# Fitting a helical minibinder to an ArsR-type domain

A largely hydrophobic, helical surface with charged residues scattered around it poses an awkward chemical problem. A binder has to cover the leucines, valines and phenylalanines closely, yet leave the nearby arginines and aspartates either in water or with a suitable partner. Here that surface belongs to a bacterial HTH arsR-type domain-containing protein, and the binder is a three-helix miniprotein of 93 residues.

Target sequence: MTSPAVEALAETFRILGDPTRVRIIDVLASGELCVCDIAELVGMSESAVSHQLRLLRGMRLVRPRRSGRQVYYTLDDQHIIALFRQGLRHVLEERAGTRR

Starting binder: GPETGARALMALVAVTAHQFARAVRSLPPEDARELIRAGSKGWAESRENMRKIFVEWVEEHGLSPEYVEELDELLRAVDEMLRSLLEEVDESS

Backbone model:
Amino acid sequence: MTSPAVEALAETFRILGDPTRVRIIDVLASGELCVCDIAELVGMSESAVSHQLRLLRGMRLVRPRRSGRQVYYTLDDQHIIALFRQGLRHVLEERAGTRR
Amino acid sequence: GPETGARALMALVAVTAHQFARAVRSLPPEDARELIRAGSKGWAESRENMRKIFVEWVEEHGLSPEYVEELDELLRAVDEMLRSLLEEVDESS
Repeated sequence: MTSPAVEALAETFRILGDPTRVRIIDVLASGELCVCDIAELVGMSESAVSHQLRLLRGMRLVRPRRSGRQVYYTLDDQHIIALFRQGLRHVLEERAGTRR
Repeated sequence: GPETGARALMALVAVTAHQFARAVRSLPPEDARELIRAGSKGWAESRENMRKIFVEWVEEHGLSPEYVEELDELLRAVDEMLRSLLEEVDESS
């Protein structure tokens, strides 16, 4: 059986239809926000929002900016644009050993 | 803006699928098959609802219907990726 991290990744496919991540991306599309503002807007706890942002940051879809004691998040425009310039289908098909 | 949001939603799908494929390729064949089965089930269960949410997003923000066409191409690419992964694992065992 696979590791817990791999099983969590398989579960992520199941929850892509979950509005939680869509709502977080929606509010960040309007501008840069701190965790507390995101939590208020989407109706989640700050810890739940922080967990989702960590996942999105690992995918490089969001980037943090520290300002004093606050951490602000925004969509990672450069990386998102780069993915589109490469073609999203090409990103899916890029894998070790398939290009020789 | 809302265009960047639409692109971020599509990128979420693409990056998730890419990381899934990497995980599959890191496993022995029997474990890889189990992971593909679980992931394919999760994809089948969520795919149409995610599309519905995205279409509503496009309409709500007055975005071009070309964004829905791009999403549909991406959804088909994920379908094909999952099929190809299973073939790849079967050929390697």

All structures and binding outcomes here are computed predictions, and none has been checked by experiment. Each design mutates the template, meaning the best binder so far, and is compared with it.

## 1. V13I/E73N

The computed result for V13I/E73N is essentially unaltered binding. Binder V13, in helix 1, only grazes target L16, and isoleucine does no more despite its extra carbon. Position 73, in helix 3, has no lasting contact with the target as either glutamate or asparagine. The starting binder remains the template.

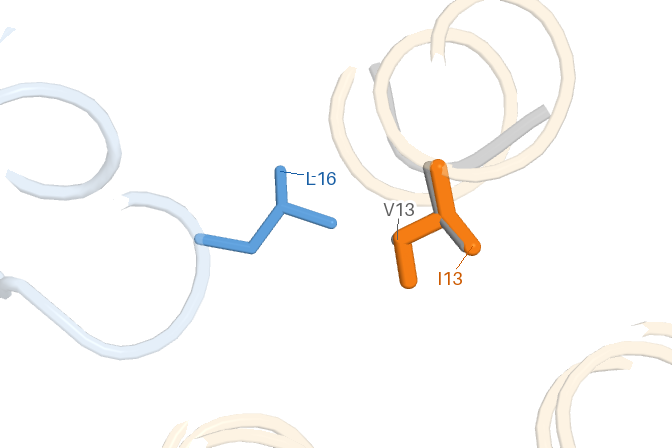
V13I beside target L16, with the old side chain in gray, the new one in orange and the target in blue. These views use one predicted model apiece and draw its polar contacts as dashes; the discussion ignores those that don't recur across predictions.

## 2. Q19R

With Q19R, the binder's predicted affinity falls. The original glutamine in helix 1 rests against target L9, whereas the arginine cannot be placed reliably. A longer, charged side chain may be unwelcome beside that leucine, but without a dependable geometry this is a guess. The template keeps Q19.

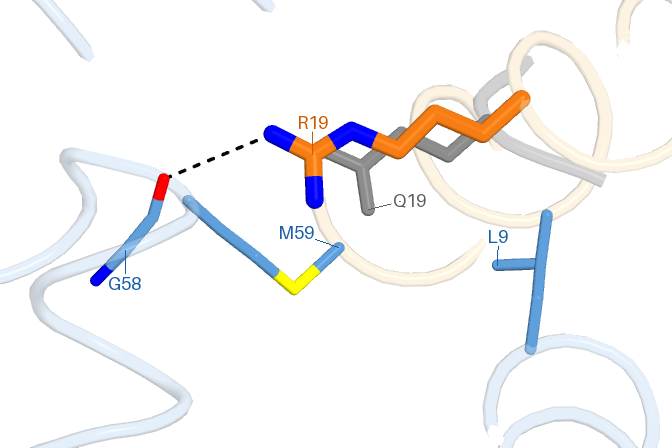
Q19R with target L9, G58 and M59.

## 3. A14M/M50L

With A14M/M50L, the modelled complex seems about as tightly bound as before. In helix 1, methionine keeps the alanine's contact with target L88 and also reaches F84. In helix 2, binder M50 lay against target L16, while leucine only brushes L16 and G17. A gain may be cancelling a loss, or neither mutation may matter much; the pair cannot tell us, and neither is kept.

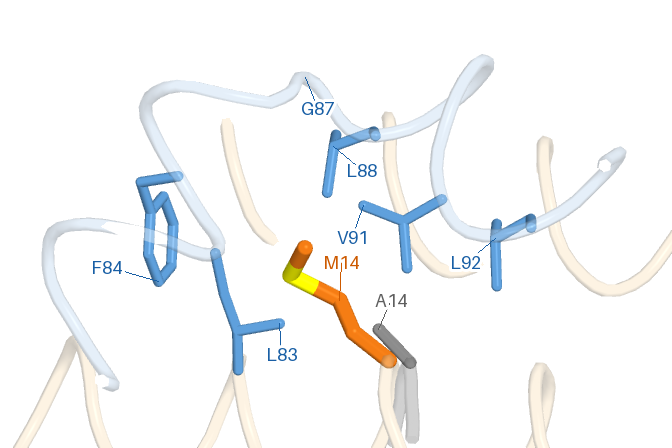
A14M among target L83, F84, G87, L88, V91 and L92.

## 4. A14L

The A14L variant is predicted to be a better binder than the template. Where alanine meets only target L88, leucine spans L88, V91 and L92, a nonpolar patch along one helix. Burying more of that patch is the likely benefit. Methionine, tried alongside M50L, reached toward target F84 instead, so the direction of the added bulk may matter. A14L is carried forward.

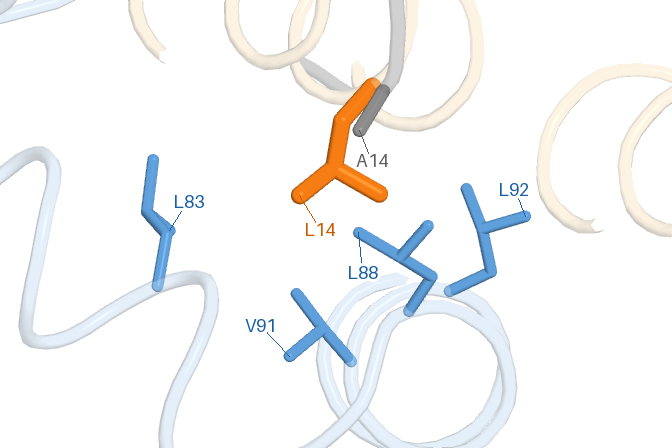
A14L with target L83, L88, V91 and L92.

## 5. R25Q

Following R25Q, the complex shows much the same predicted binding. Binder R25 has no steady partner on the target in this template, and glutamine only skims target R95. Removing a positive charge near an arginine might sound useful, but this position seems too peripheral for it to count. R25 stays.

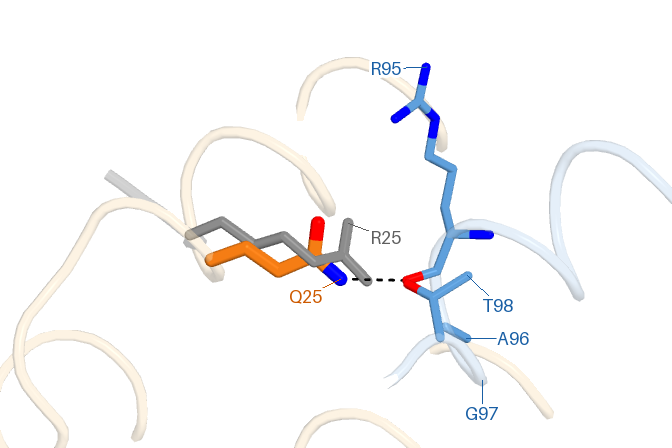
R25Q near target R95, A96, G97 and T98.

## 6. G1S

For G1S, computed binding is about level with the template. The binder's first residue forms a backbone-to-backbone hydrogen bond with target A29, which serine makes just as glycine does, since it needs no side chain. Elsewhere, binder L35 loses contact with target L9 at no evident cost. The mutation is not retained.

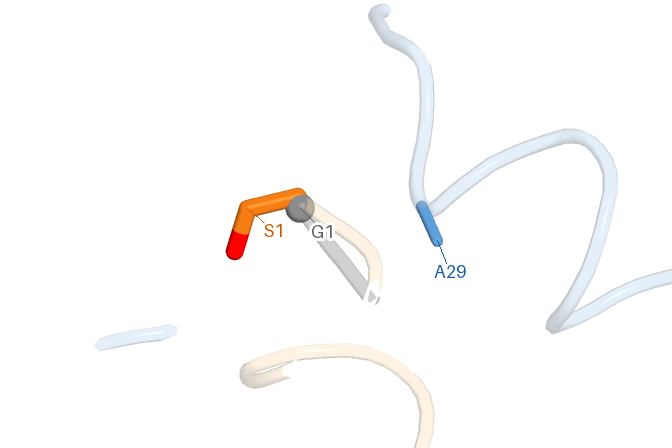
G1S beside target A29.

## 7. I53L

I53L modifies helix 2, and predicted affinity rises. Isoleucine sits against target V22; leucine holds that contact and adds P19. Nearby, binder M50 settles onto target L16, while binder L35 slips off target L9. The two side chains are isomers, so this looks like a matter of shape: moving the branch one carbon outward probably fits the surface between the proline and valine better. I53L joins A14L in the template.

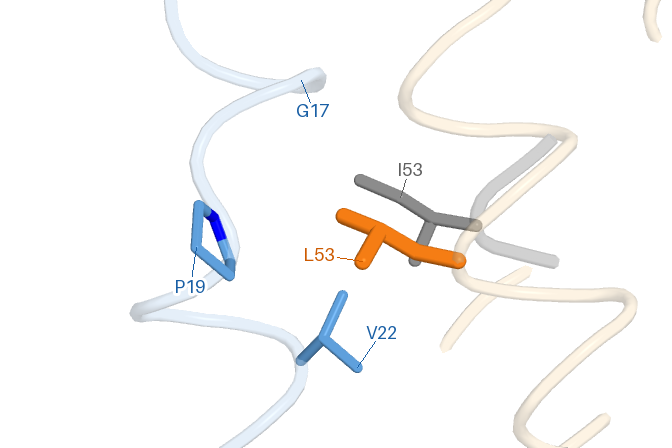
I53L with target G17, P19 and V22.

## 8. L9Q

With L9Q, the modelled complex seems more loosely bound. Binder L9 lies on target V22 and I25, and glutamine touches the same residues. The likely trouble is that an amide gives up water to sit against hydrocarbon that offers no hydrogen bond in return. A new contact between binder E34 and target T2 does not make up the difference, and the leucine stays.

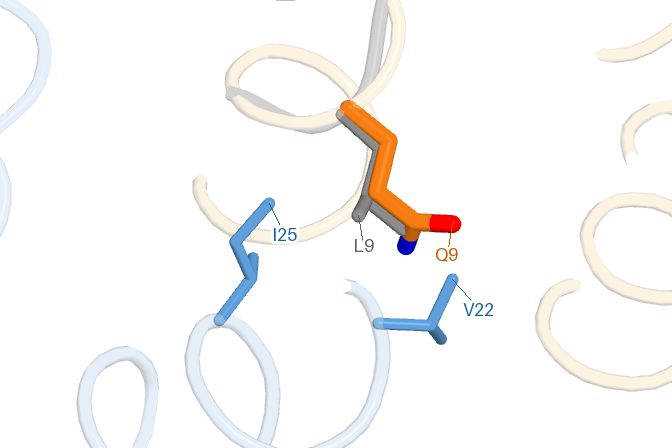
L9Q against target V22 and I25.

## 9. R7L

The R7L variant is predicted to bind less well than the template. Binder R7 lightly touches target I80 and F84. Leucine sits more firmly on F84, and binder W57 gains a contact with target V22, so the contacts do not explain the loss. An apparently better hydrophobic match is no guarantee, and R7 is retained.

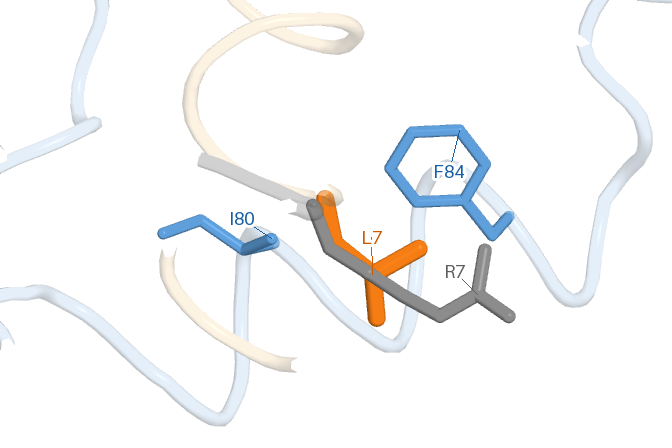
R7L with target I80 and F84.

## 10. G42E

Following G42E, predicted binding is severely impaired. Binder G42, in helix 2, just grazes target F13 and R14, and glutamate presses against both. Binder N49 loses its hydrogen bond to the backbone of target G17, and binder V78 leaves target F13. In exchange, binder L14 reaches target L83 and binder S46 bonds to the backbone of target R14.

Such scattered changes suggest that the helices shift to accommodate the side chain. The glutamate also forms no salt bridge, despite the neighbouring arginine. The template keeps its glycine.

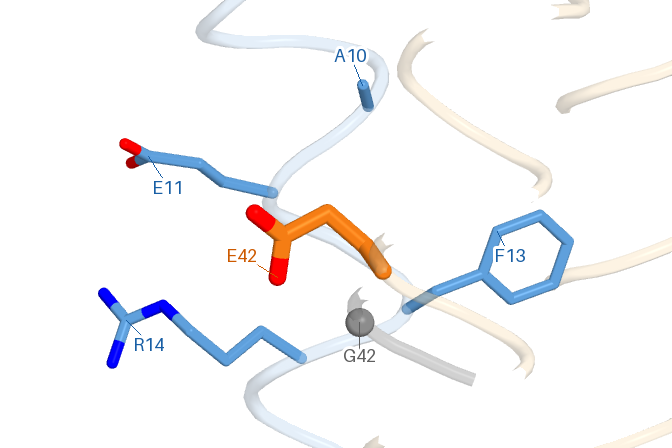
G42E with target A10, E11, F13 and R14.

## 11. A23L

The computed result for A23L is far weaker binding. Binder A23 makes glancing contact with target L9, and leucine lies fully against it, with no other contact changing. Crowding is possible if the gap suits only a methyl group, but the contacts alone do not account for so large a drop. A23 stays.

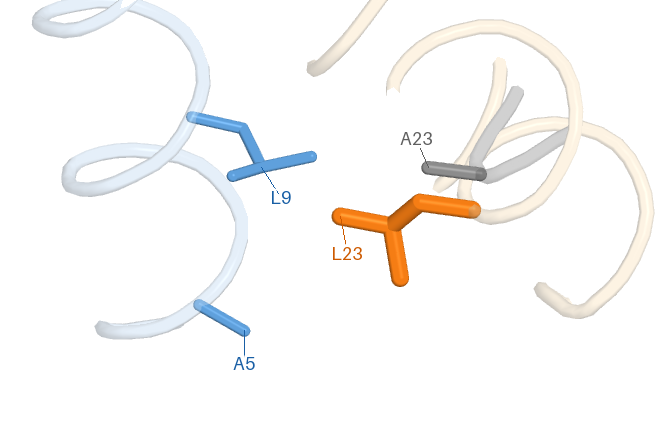
A23L beside target A5 and L9.

## 12. V15R

When V15R is introduced, predicted affinity falls steeply. Binder V15 makes a simple nonpolar contact with target M59. Arginine keeps it and adds a hydrogen bond to the M59 backbone, while binder E70 picks up target F84. However, the new positive charge lands close to target R60 and R95, and repulsion probably outweighs those gains. The template is unchanged.

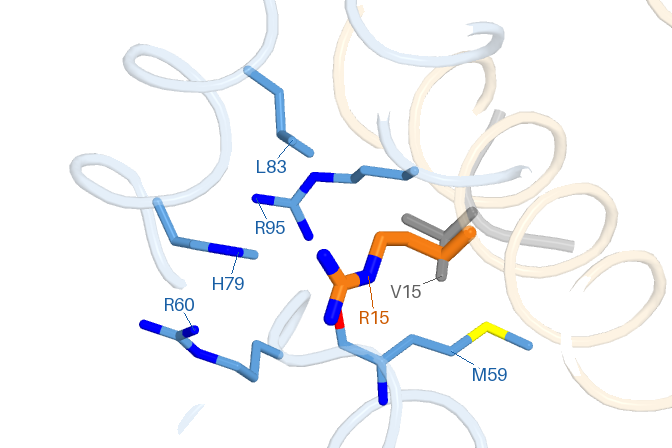
V15R among target M59, R60, H79, L83 and R95.

## 13. E60K

With E60K, the modelled complex seems more tightly bound. Binder E60, in helix 2, has no stable target contact, whereas lysine forms a salt bridge with target D26. The charge reversal plausibly helps by giving that aspartate a partner without disturbing the hydrophobic packing. E60K is carried forward with A14L and I53L.

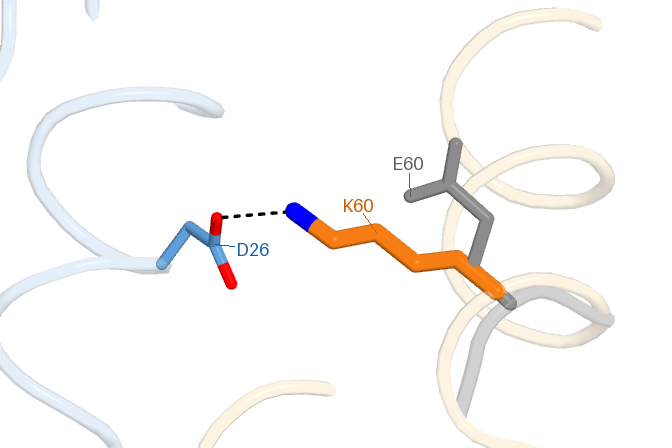
E60K with target D26.

## 14. M50V/W57F

The M50V/W57F variant is predicted to outperform the template. Valine at binder position 50 maintains the contact with target L16. Phenylalanine at 57 still lies against target D26 but gives up the tryptophan's hydrogen bond to it. In helix 1, binder T4, R7 and A23 gain contacts with target D77, F84 and L9, respectively, while binder A8 loses target L75 and binder L14 loses target F84.

The smaller side chains may let the binder seat itself better, with its K60 already providing a polar partner for target D26. Neither mutation is tested alone, so the credit belongs to the pair, and both enter the template.

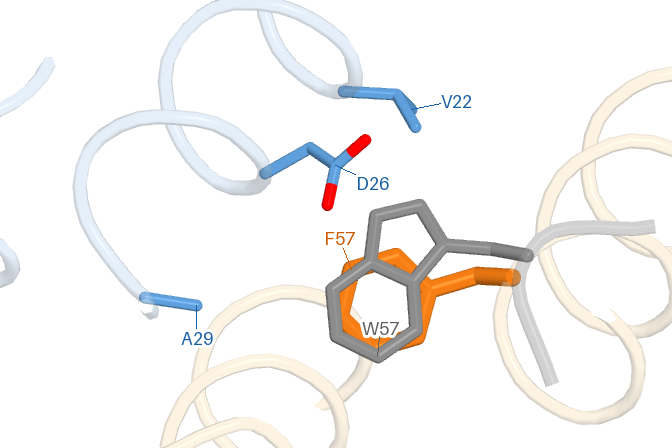
W57F with target V22, D26 and A29.

## 15. H18Y

Following H18Y, predicted binding is essentially unchanged. Binder H18 lies against target R95 and hydrogen-bonds to it. Tyrosine bonds to the backbone of that arginine and extends the packing to target A96. This looks like an exchange of comparable interactions, and H18 remains.

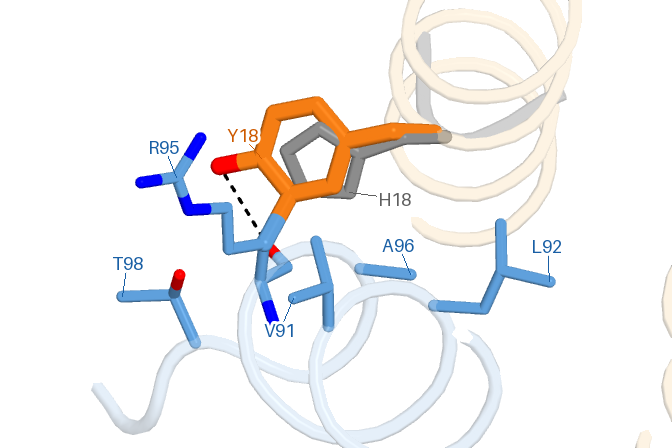
H18Y near target V91, L92, R95, A96 and T98.

## 16. G42I

For G42I, computed binding is weaker. Where glycine only skims target F13 and R14, isoleucine contacts both, along with A10 and E11. Binder H18 gains target V91, and binder E34 gains packing and a backbone hydrogen bond at target T2. But binder A17 leaves target F13, and binder S46 loses both its hydrogen bond to the F13 backbone and its contact with target R14.

As with glutamate, added bulk seems to displace established interactions. That a charged and a nonpolar replacement both lose ground points to limited space, and G42 is kept.

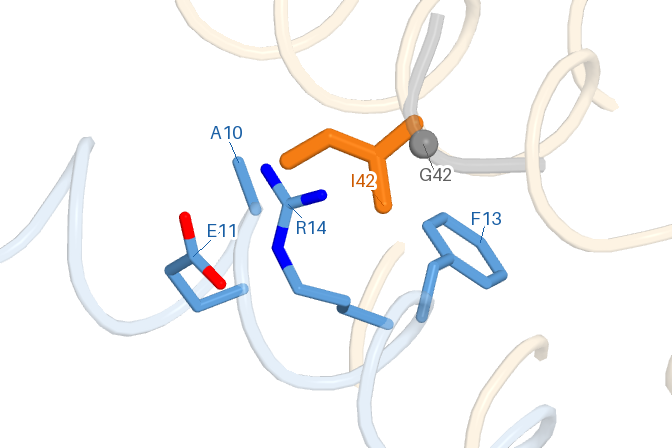
G42I with target A10, E11, F13 and R14.

## The final design

The best binder is design 14, which carries A14L/M50V/I53L/W57F/E60K. It is predicted to bind far better than the starting sequence, and its interface is modelled with confidence.

Final sequence: GPETGARALMALVLVTAHQFARAVRSLPPEDARELIRAGSKGWAESRENVRKLFVEFVEKHGLSPEYVEELDELLRAVDEMLRSLLEEVDESS

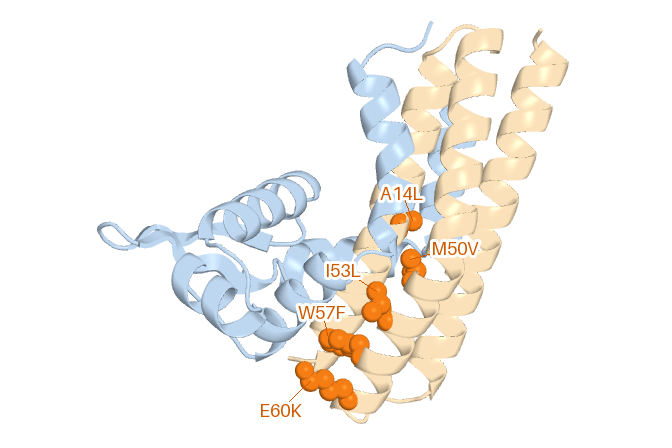
The whole final complex, with the target in pale blue, the binder in pale orange and the side chains that differ from the start as orange spheres.

## What this target wants from a binder

The predictions favor a broad nonpolar face with carefully sized side chains. On helix 1, binder L9 covers target V22 and I25, binder L14 covers target L88, V91 and L92, and binder V15 meets target M59. On helix 2, leucine at 53 suits target P19 and V22, and binder V50 and F57 are favored as a pair. Binder L12, T16, F20 and W43 cover the region around target F13 and L16, although no mutation tests them.

Around that face, the predictions favor complementary charge, most clearly lysine at binder position 60 opposite target D26. The final model also pairs binder E45 with target R14 and binder E88 with target R99. The substitutions tried at binder positions 1, 13, 18, 25 and 73 make little difference.

They disfavor an amide at binder position 9, arginine at 15 or 19, and leucine in place of R7. They also favor keeping binder A23 and G42 small, since the larger residues tried there touch more of the target yet are predicted to bind it less well.